Student: The target is a thioredoxin from Bacillaceae: MADLNTWFEKGMTRYAYINAMNTHKENLLSIYNAFVLPDPMKDALQGMQKSRLRAIVITEDWCGDAMLNLPVFMRMADEALIDVRFIQRDKNSELMDRYLTNKAKSIPIIIFIDEKGKEIVKWGPRAPKLQQLVEERKKKLPAKDDPRYEKAFKLFADKISTLFTTDHALWEEVSLDIIKKLLTKVNVNSL

The starting nanobody is: QVQLQESGGGLVQPGGSLRLSCAASGFDLDERYMRWYRQAPGEEREFVAFINIYGGTTNYADSVKGRFTISRDNGKNTLYLQMNSLKPEDTAVYFCVAANEDSGASWGQGTQVTVSS

The two are predicted to dock like this:
């Protein structure tokens, strides 16, 4: 079983991952460019810089959650000076099998490691409030064998995609959930 | 259990056409993002085409855009790849792949496509 340093070194850099994307690339970049961290969050993230955190992200470009979560996380990583590497789930089952969510291979997963490669904490695949939003909208779909299902599902998926790419409050909620998880294990001191 | 079986490969002349099929069992096509990959000997698997869960959005590798079309038939639970204007560089084993946000990739066994004069 390869250690997390080995997986980190195998991972793609941010530029390599983005260049390899076939789906959601423009939306990911749009969110990254438009997201502004709240000032108190910037202070907390800057306080994490001395921890010299690194991250391994298990993801796929077609994943709508990754389209939202990753650019938000990338802005946070910029502020905290977290070095990030990306691993495609479907080509790397050994790593994915170590990071199951309720026995499912759910993505994206962010694995935070220290400079020695020890896991500090993990985050993903989705913030609870976004999970609730998606579940509430999904409940309105007709039964899967209903002739209306395909059209209704497309409208549902389009609405979710629109919210994920336009609703800045959702971007902030993702960032709050990620930093809350980090703060369970990472001390921040005033600068 | 999710199972995928490709068919429709064969030998074809440059400029010819083939239609690959991928029969799915153990899940409905609208439960997974479906993809085609290909692999030439000694090469890594290469992305070819993608169709989303609800069938409205497709993406293609630059090398096949305008020549290949991914589609699905939910009634037959079958994914298709229509390949037109085939070139020798399209020679490969073609795999269909099913995945979603919560399930890892399930790969078919592959079907050989050979484009040779």
């Amino acid at each position: 079983m390869a250690d997390l340093n080995t997986w980190f070194e195998k991972g793609m850099t941010r530029y390599a991952y983005i260049n390899a994307m076939n789906t959601h690339k423009e939306n990911l970049l749009s969110i990254y460019n438009a997201f502004v961290l709240p000032d108190p969050m910037k202070d907390a993230l800057q306080g994490m810089q001395k921890s010299r955190l690194r991250a391994i992200v298990i993801t796929e470009d077609w994943c709508g959650d990754a389209m939202l979560n990753l650019p938000v996380f990338m802005r946070m990583a910029d502020e905290a000076l977290i070095d990030v590497r990306f691993i495609q789930r479907d080509k790397n089952s050994e790593l994915m099998d170590r990071y199951l969510t309720n026995k499912a291979k759910s993505i994206p997963i962010i694995i935070f490691i220290d400079e020695k490669g020890k896991e500090i904490v993990k985050w993903g695949p989705r913030a609870p409030k976004l999970q609730q939003l998606v579940e509430e909208r999904k409940k309105k779909l007709p039964a899967k064998d209903d002739p209306r299902y395909e059209k209704a599902f497309k409208l549902f998926a389009d609405k979710i995609s629109t919210l994920f790419t336009t609703d800045h409050a959702l971007w902030e909620e993702v960032s709050l959930d990620i930093i809350k998880k980090l703060l369970t294990k990472v001390n921040v001191n005033s600068l | 259990q999710v199972q995928l079986q490709e068919s429709g490969g064969g030998l074809v002349q440059p400029g010819g056409s083939l239609r690959l099929s991928c029969a799915a069992s153990g899940f409905d096509l609208d439960e997974r993002y479906m993809r085609w990959y290909r692999q030439a000997p000694g090469e890594e698997r290469e992305f070819v085409a993608f169709i989303n869960i609800y069938g409205g959005t497709t993406n293609y590798a630059d090398s096949v855009k305008g020549r290949f079309t991914i589609s699905r038939d939910n009634g037959k639970n079958t994914l298709y790849l229509q390949m037109n204007s085939l070139k020798p560089e399209d020679t490969a084993v073609y795999f269909c792949v099913a995945a979603n946000e919560d399930s890892g990739a399930s790969w078919g066994q592959g079907t050989q496509v050979t484009v040779s004069s």

Where does it sit?

Tutor: Its Tyr33 and Arg35 in CDR1, Phe50 in CDR2 and Ala99 in CDR3 gather around target Trp62. CDR3 also follows target Arg89, Asp90 and the loop from Lys105 to Ile107, while CDR2 reaches the target helix bearing Ala157. Numbering is sequential along each chain, not an antibody scheme. Every structure and binding effect here is computed rather than measured.

Student: What comes of leucine in place of the nanobody's Ala99 and histidine in place of its Asp102?

Tutor: Computed binding goes up sharply, making this the working design. Leu99 still rests on target Trp62, offering more hydrophobic surface. His102 keeps the hydrogen bonds to target Lys105 and Ser106. Binder Asp30 loses its salt bridge to target Lys144, but binder Arg35 gains one to target Asp61 and hydrogen-bonds to target Thr23, while binder Asn59 bonds to target Asn22's backbone. Neither swap can take sole credit.

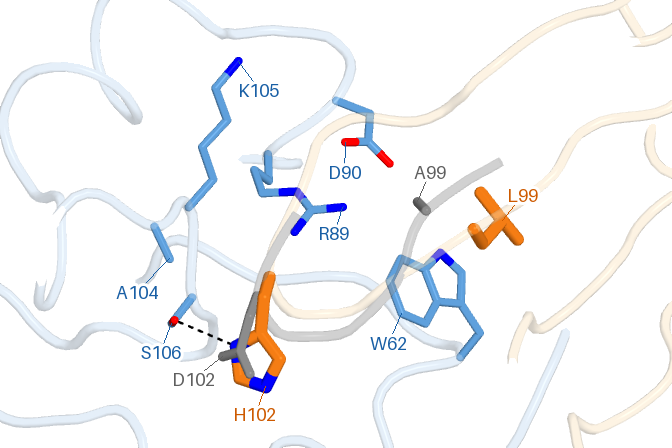
Leucine in place of Ala99 and histidine in place of Asp102, old side chains gray and new orange, with target Trp62, Lys105 and Ser106 in blue. Each close-up shows one of several predicted models, with close polar atoms joined by dashes; a bond that most other predictions lack is treated as absent in the text.

Student: And glutamate in place of Asp28, tyrosine in place of Arg35 and leucine in place of Ala105?

Tutor: That is strongly disfavored by the calculation, with no reliable placement. The old residues salt-bridge to target Lys144 and Asp61 and lean on Asp90, respectively. Tyrosine cannot supply arginine's charge, which may contribute.

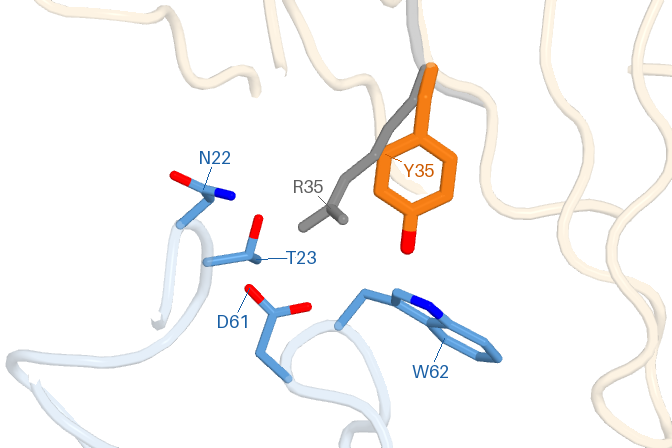
Tyrosine in place of Arg35, overlaid on the earlier pose near target Asp61 and Trp62.

Student: What about arginine in place of Tyr33, glutamine in place of Leu99 and tryptophan in place of Gly104?

Tutor: It comes out far behind in the prediction, its position uncertain. Two partners of target Trp62 become more polar, plausibly a poor match for an indole ring. Binder Gly104 only grazes the target, so tryptophan's role is unclear.

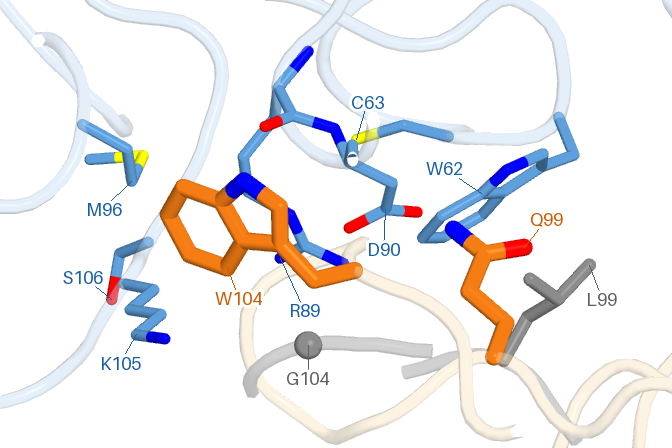
Tryptophan in place of Gly104 and glutamine in place of Leu99, overlaid near target Trp62 and Arg89.

Student: Asparagine in place of Arg35, with arginine in place of Gly104?

Tutor: The pair is predicted to diminish binding greatly, leaving no dependable structure. Short, neutral asparagine cannot salt-bridge to target Asp61, and a new charge in CDR3 apparently offers no substitute.

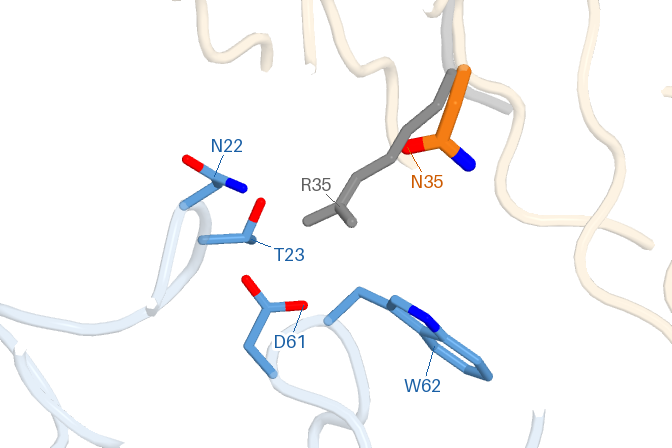
Asparagine in place of Arg35, overlaid near target Thr23 and Asp61.

Student: How about histidine in place of Tyr54 and lysine in place of His102?

Tutor: Computed binding goes down. The smaller ring in CDR2 keeps target Phe153 but loses Ala157. Lys102 retains the backbone bond to target Lys105 but drops the bond to Ser106. Either loss could matter.

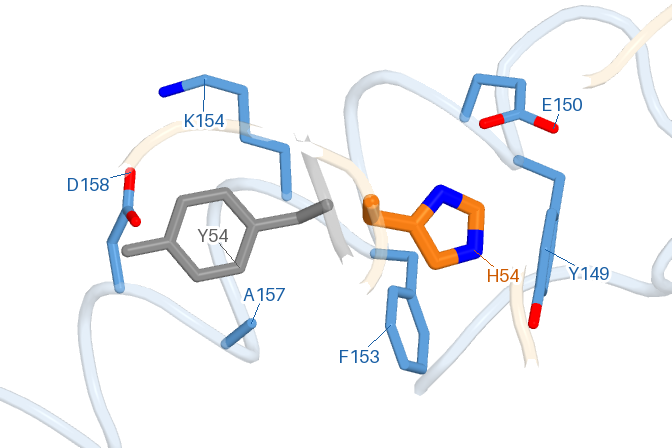
Histidine in place of Tyr54, beside target Phe153 and Ala157.

Student: Threonine in place of Asn59, threonine in place of Glu101 and tyrosine in place of Gly104?

Tutor: Predicted binding is about level, so the working design stays. Tyr104 spreads over target Arg89, Asp90 and Met96 and hydrogen-bonds to Ser93 and Asp97. However, Thr59 gives up the bonds to target Asn22 and Thr23, and Thr101 the one to target Ile107. Gains and losses may cancel.

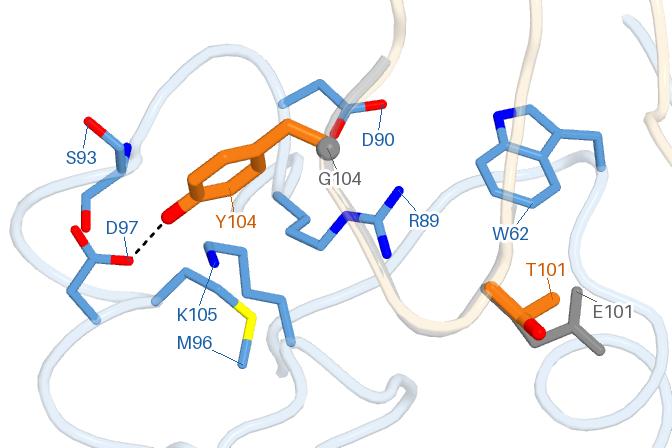
Threonine in place of Glu101 and tyrosine in place of Gly104, with target Trp62, Met96 and Asp97.

Student: What does serine in place of Tyr33 do alongside asparagine in place of Tyr54?

Tutor: That is computed to be highly unfavorable, and no clear pose emerges. Small polar groups probably cannot replace the rings lying against target Trp62 and Phe153.

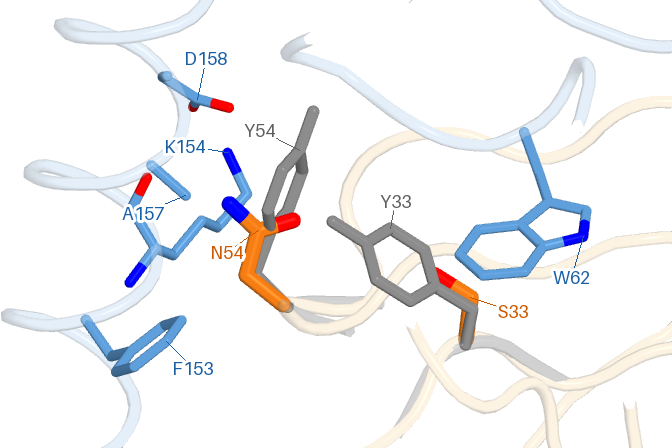
Serine in place of Tyr33 and asparagine in place of Tyr54, overlaid near target Trp62 and Phe153.

Student: Leucine in place of Glu31, lysine in place of Tyr54 and phenylalanine in place of Gly104?

Tutor: Computed binding drops steeply, without a trustworthy placement. CDR1 loses a charge that pairs with target Lys144, and CDR2 loses a ring against target Phe153. Both are plausible costs.

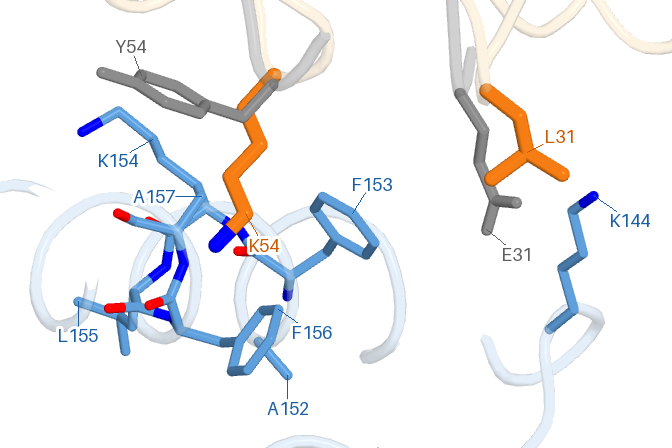
Leucine in place of Glu31 and lysine in place of Tyr54, overlaid near target Lys144 and Phe153.

Student: Suppose we have leucine in place of Phe50, phenylalanine in place of Asn59 and phenylalanine in place of Ser103.

Tutor: The calculation heavily disfavors that and cannot settle its pose. Phe50's ring normally covers target Thr23 and Trp62, and phenylalanine lacks the polar group Asn59 offers target Asn22 and Thr23, so that patch may suffer twice.

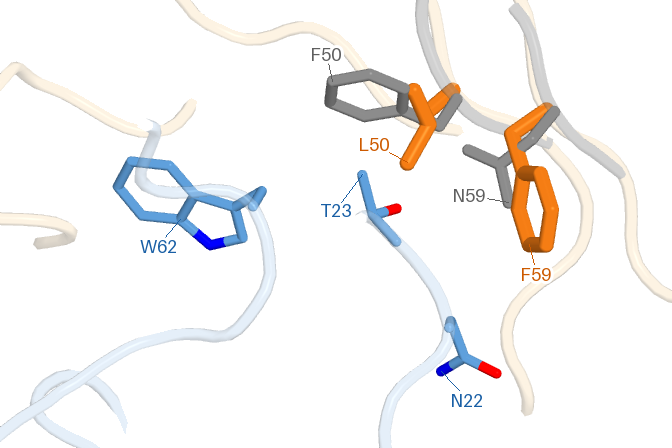
Leucine in place of Phe50 and phenylalanine in place of Asn59, overlaid near target Asn22, Thr23 and Trp62.

Student: And valine in place of Leu99 with aspartate in place of Ser103?

Tutor: They fall far behind in the prediction, with contacts unresolved. Branched valine may fit target Trp62 less well. Ser103 makes a backbone bond with target Arg89, but an acid there might be repelled by neighboring target Asp90.

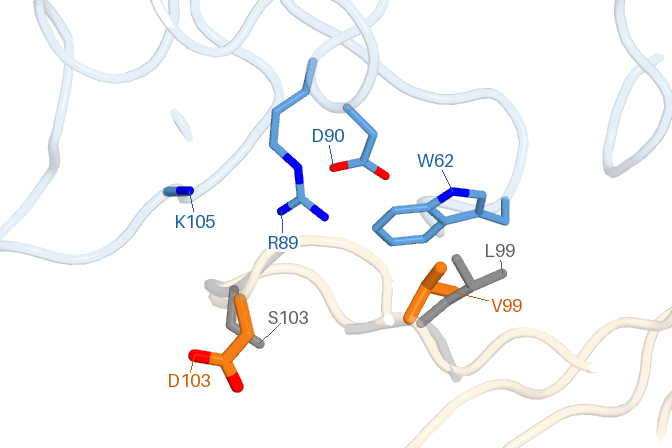
Valine in place of Leu99 and aspartate in place of Ser103, with target Trp62, Arg89 and Asp90.

Student: Isoleucine in place of Tyr33 and lysine in place of Phe50?

Tutor: A large loss of binding is predicted, with no firm placement. Two aromatic partners of target Trp62 disappear together, and lysine may bury a charge beside it.

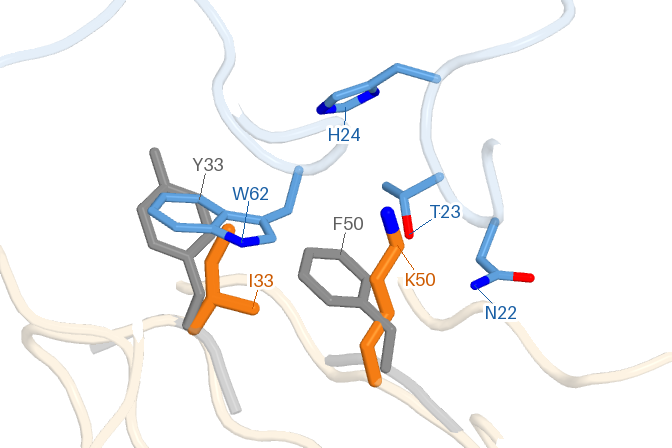
Isoleucine in place of Tyr33 and lysine in place of Phe50, overlaid near target Thr23 and Trp62.

Student: What about serine in place of Asn52, isoleucine in place of Thr58 and alanine in place of Gly104?

Tutor: This comes out ahead in the prediction and becomes the working design. The contacts don't explain why. Neither CDR2 position steadily touches the target before or after, and binder Ala104, like glycine, merely brushes target Arg89, Asp90 and Lys105.

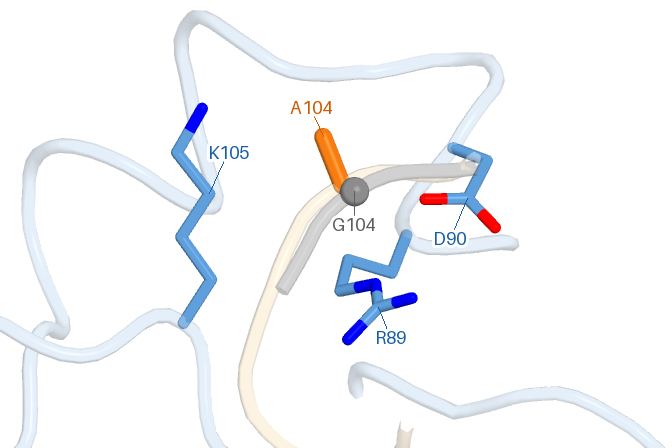
Alanine in place of Gly104, beside target Arg89, Asp90 and Lys105.

Student: Lysine in place of Arg35, phenylalanine in place of Tyr54 and tyrosine in place of Asn59?

Tutor: Computed binding goes far down. Lys35 preserves the salt bridge to target Asp61 but loses Thr23 and Trp62, suggesting charge alone is insufficient. Phe54 keeps target Phe153 without Glu150 or Lys154, and Tyr59 trades hydrogen bonds with target Asn22 and Thr23 for one to His24's backbone.

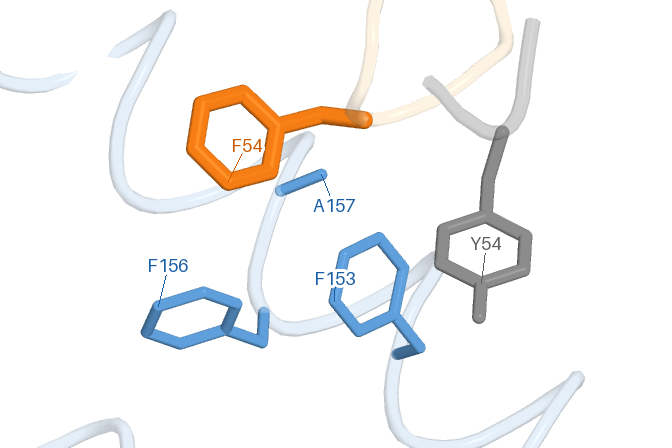
Phenylalanine in place of Tyr54 near target Phe153, with the old binder laid onto the new pose.

Student: How do tyrosine in place of Arg35, asparagine in place of Leu99 and asparagine in place of Ser103 fare?

Tutor: They are computed to be very unfavorable, yielding no credible pose. Losing both the charge facing target Asp61 and leucine's hydrophobic contact with target Trp62 is a likely cause.

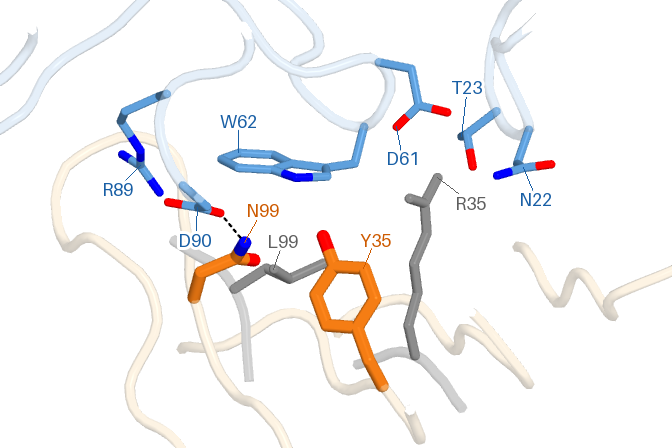
Tyrosine in place of Arg35 and asparagine in place of Leu99, with target Asp61 and Trp62.

Student: Valine in place of Ile53, phenylalanine in place of Tyr54 and proline in place of Glu101?

Tutor: Computed binding hardly moves, and the working design stands. Both CDR2 residues still meet target Phe153. Proline removes an acid near target Asp65 and keeps the backbone bonds to target Arg89 and Ile107, suggesting this position works mainly through its backbone.

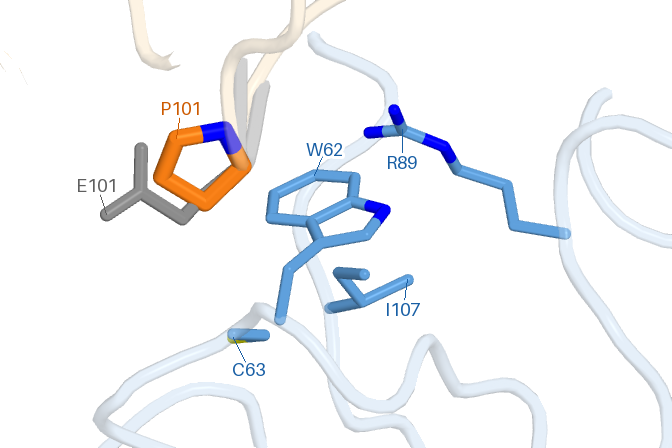
Proline in place of Glu101, with target Trp62, Arg89 and Ile107.

Student: And lysine in place of Tyr33, tyrosine in place of Arg35 and glutamine in place of Phe50?

Tutor: The trio is predicted to diminish binding severely, and its placement is unreliable. All three old residues touch target Trp62, so the swaps probably dismantle that cluster along with the salt bridge to target Asp61.

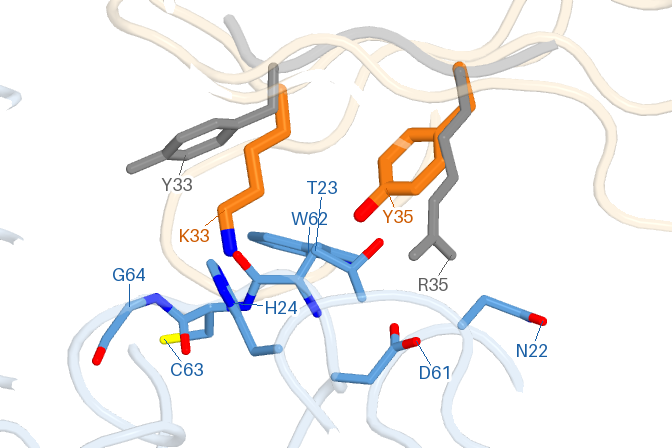
Lysine in place of Tyr33 and tyrosine in place of Arg35, overlaid near target Asp61 and Trp62.

Student: Phenylalanine in place of Ile53, phenylalanine in place of Asn100 and glycine in place of Ser103?

Tutor: The calculation strongly disfavors them and finds no convincing arrangement. Asn100 and Ser103 make backbone bonds with target Arg89, which added bulk or flexibility could disturb. A ring at binder position 53 might also crowd target Phe153.

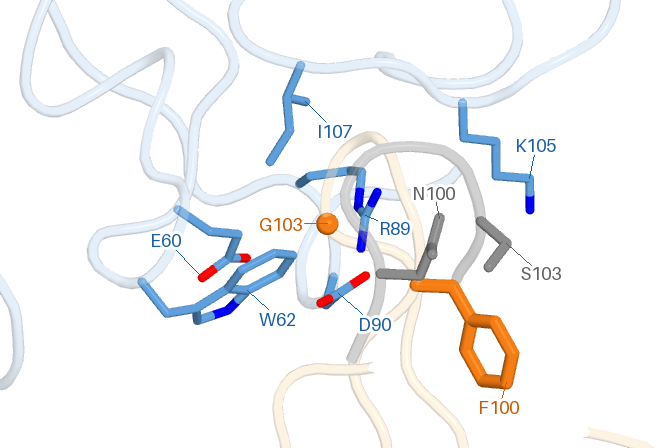
Phenylalanine in place of Asn100 and glycine in place of Ser103, overlaid near target Trp62 and Arg89.

Student: What of methionine in place of Tyr33, valine in place of Gly56 and valine in place of Ser103?

Tutor: They are predicted to boost binding and join the working design. Flexible, hydrophobic Met33 maintains contact with target Trp62, and Val103 keeps the backbone bond to target Arg89. In CDR2, Val56 rests against target Lys154 and Asp158, which glycine scarcely reaches. That added packing may help, though no design isolates it.

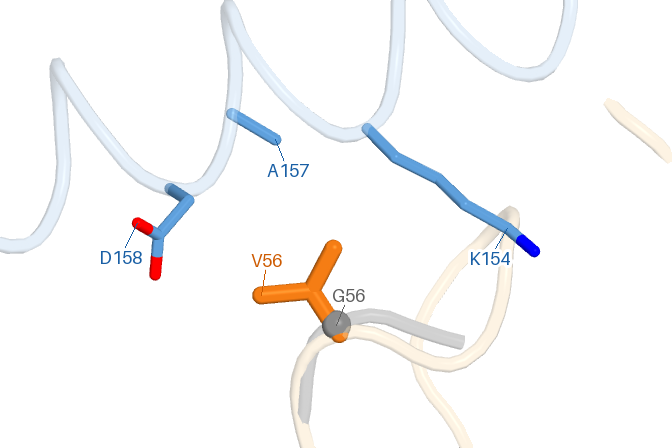
Valine in place of Gly56, beside target Lys154, Ala157 and Asp158.

Student: Which design is best overall?

Tutor: That one, confidently placed and far ahead of the start in the prediction. It carries Met33, Ser52, Val56, Ile58, Leu99, His102, Val103 and Ala104: QVQLQESGGGLVQPGGSLRLSCAASGFDLDERMMRWYRQAPGEEREFVAFISIYGVTINYADSVKGRFTISRDNGKNTLYLQMNSLKPEDTAVYFCVALNEHVAASWGQGTQVTVSS

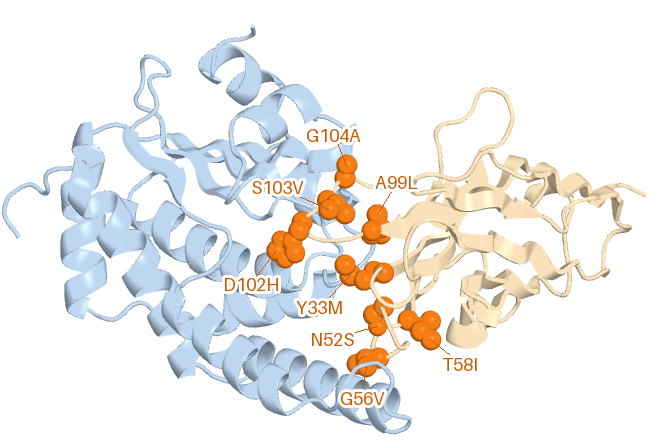
The final complex, target pale blue and binder pale orange, with side chains that differ from the start as orange spheres.

Student: So what does this target want from a binder?

Tutor: The predictions favor surrounding target Trp62 with hydrophobic groups: binder Phe50, Leu99, and methionine or tyrosine at 33. They favor binder Arg35, which reaches target Asp61, Thr23 and Trp62 at once, and binder Asn59 for hydrogen bonds to target Asn22 and Thr23. Against the target's Phe153 helix, they favor an aliphatic residue at binder 53, tyrosine or perhaps phenylalanine at 54, and valine at 56. Binder positions 100 to 103 do best with their backbone bonds to target Arg89, Lys105 and Ile107 intact.

They disfavor replacing Arg35, making Trp62's hydrophobic partners polar or charged, and removing the ring at binder 54. Because the swaps always come in groups, each single-position preference remains an inference.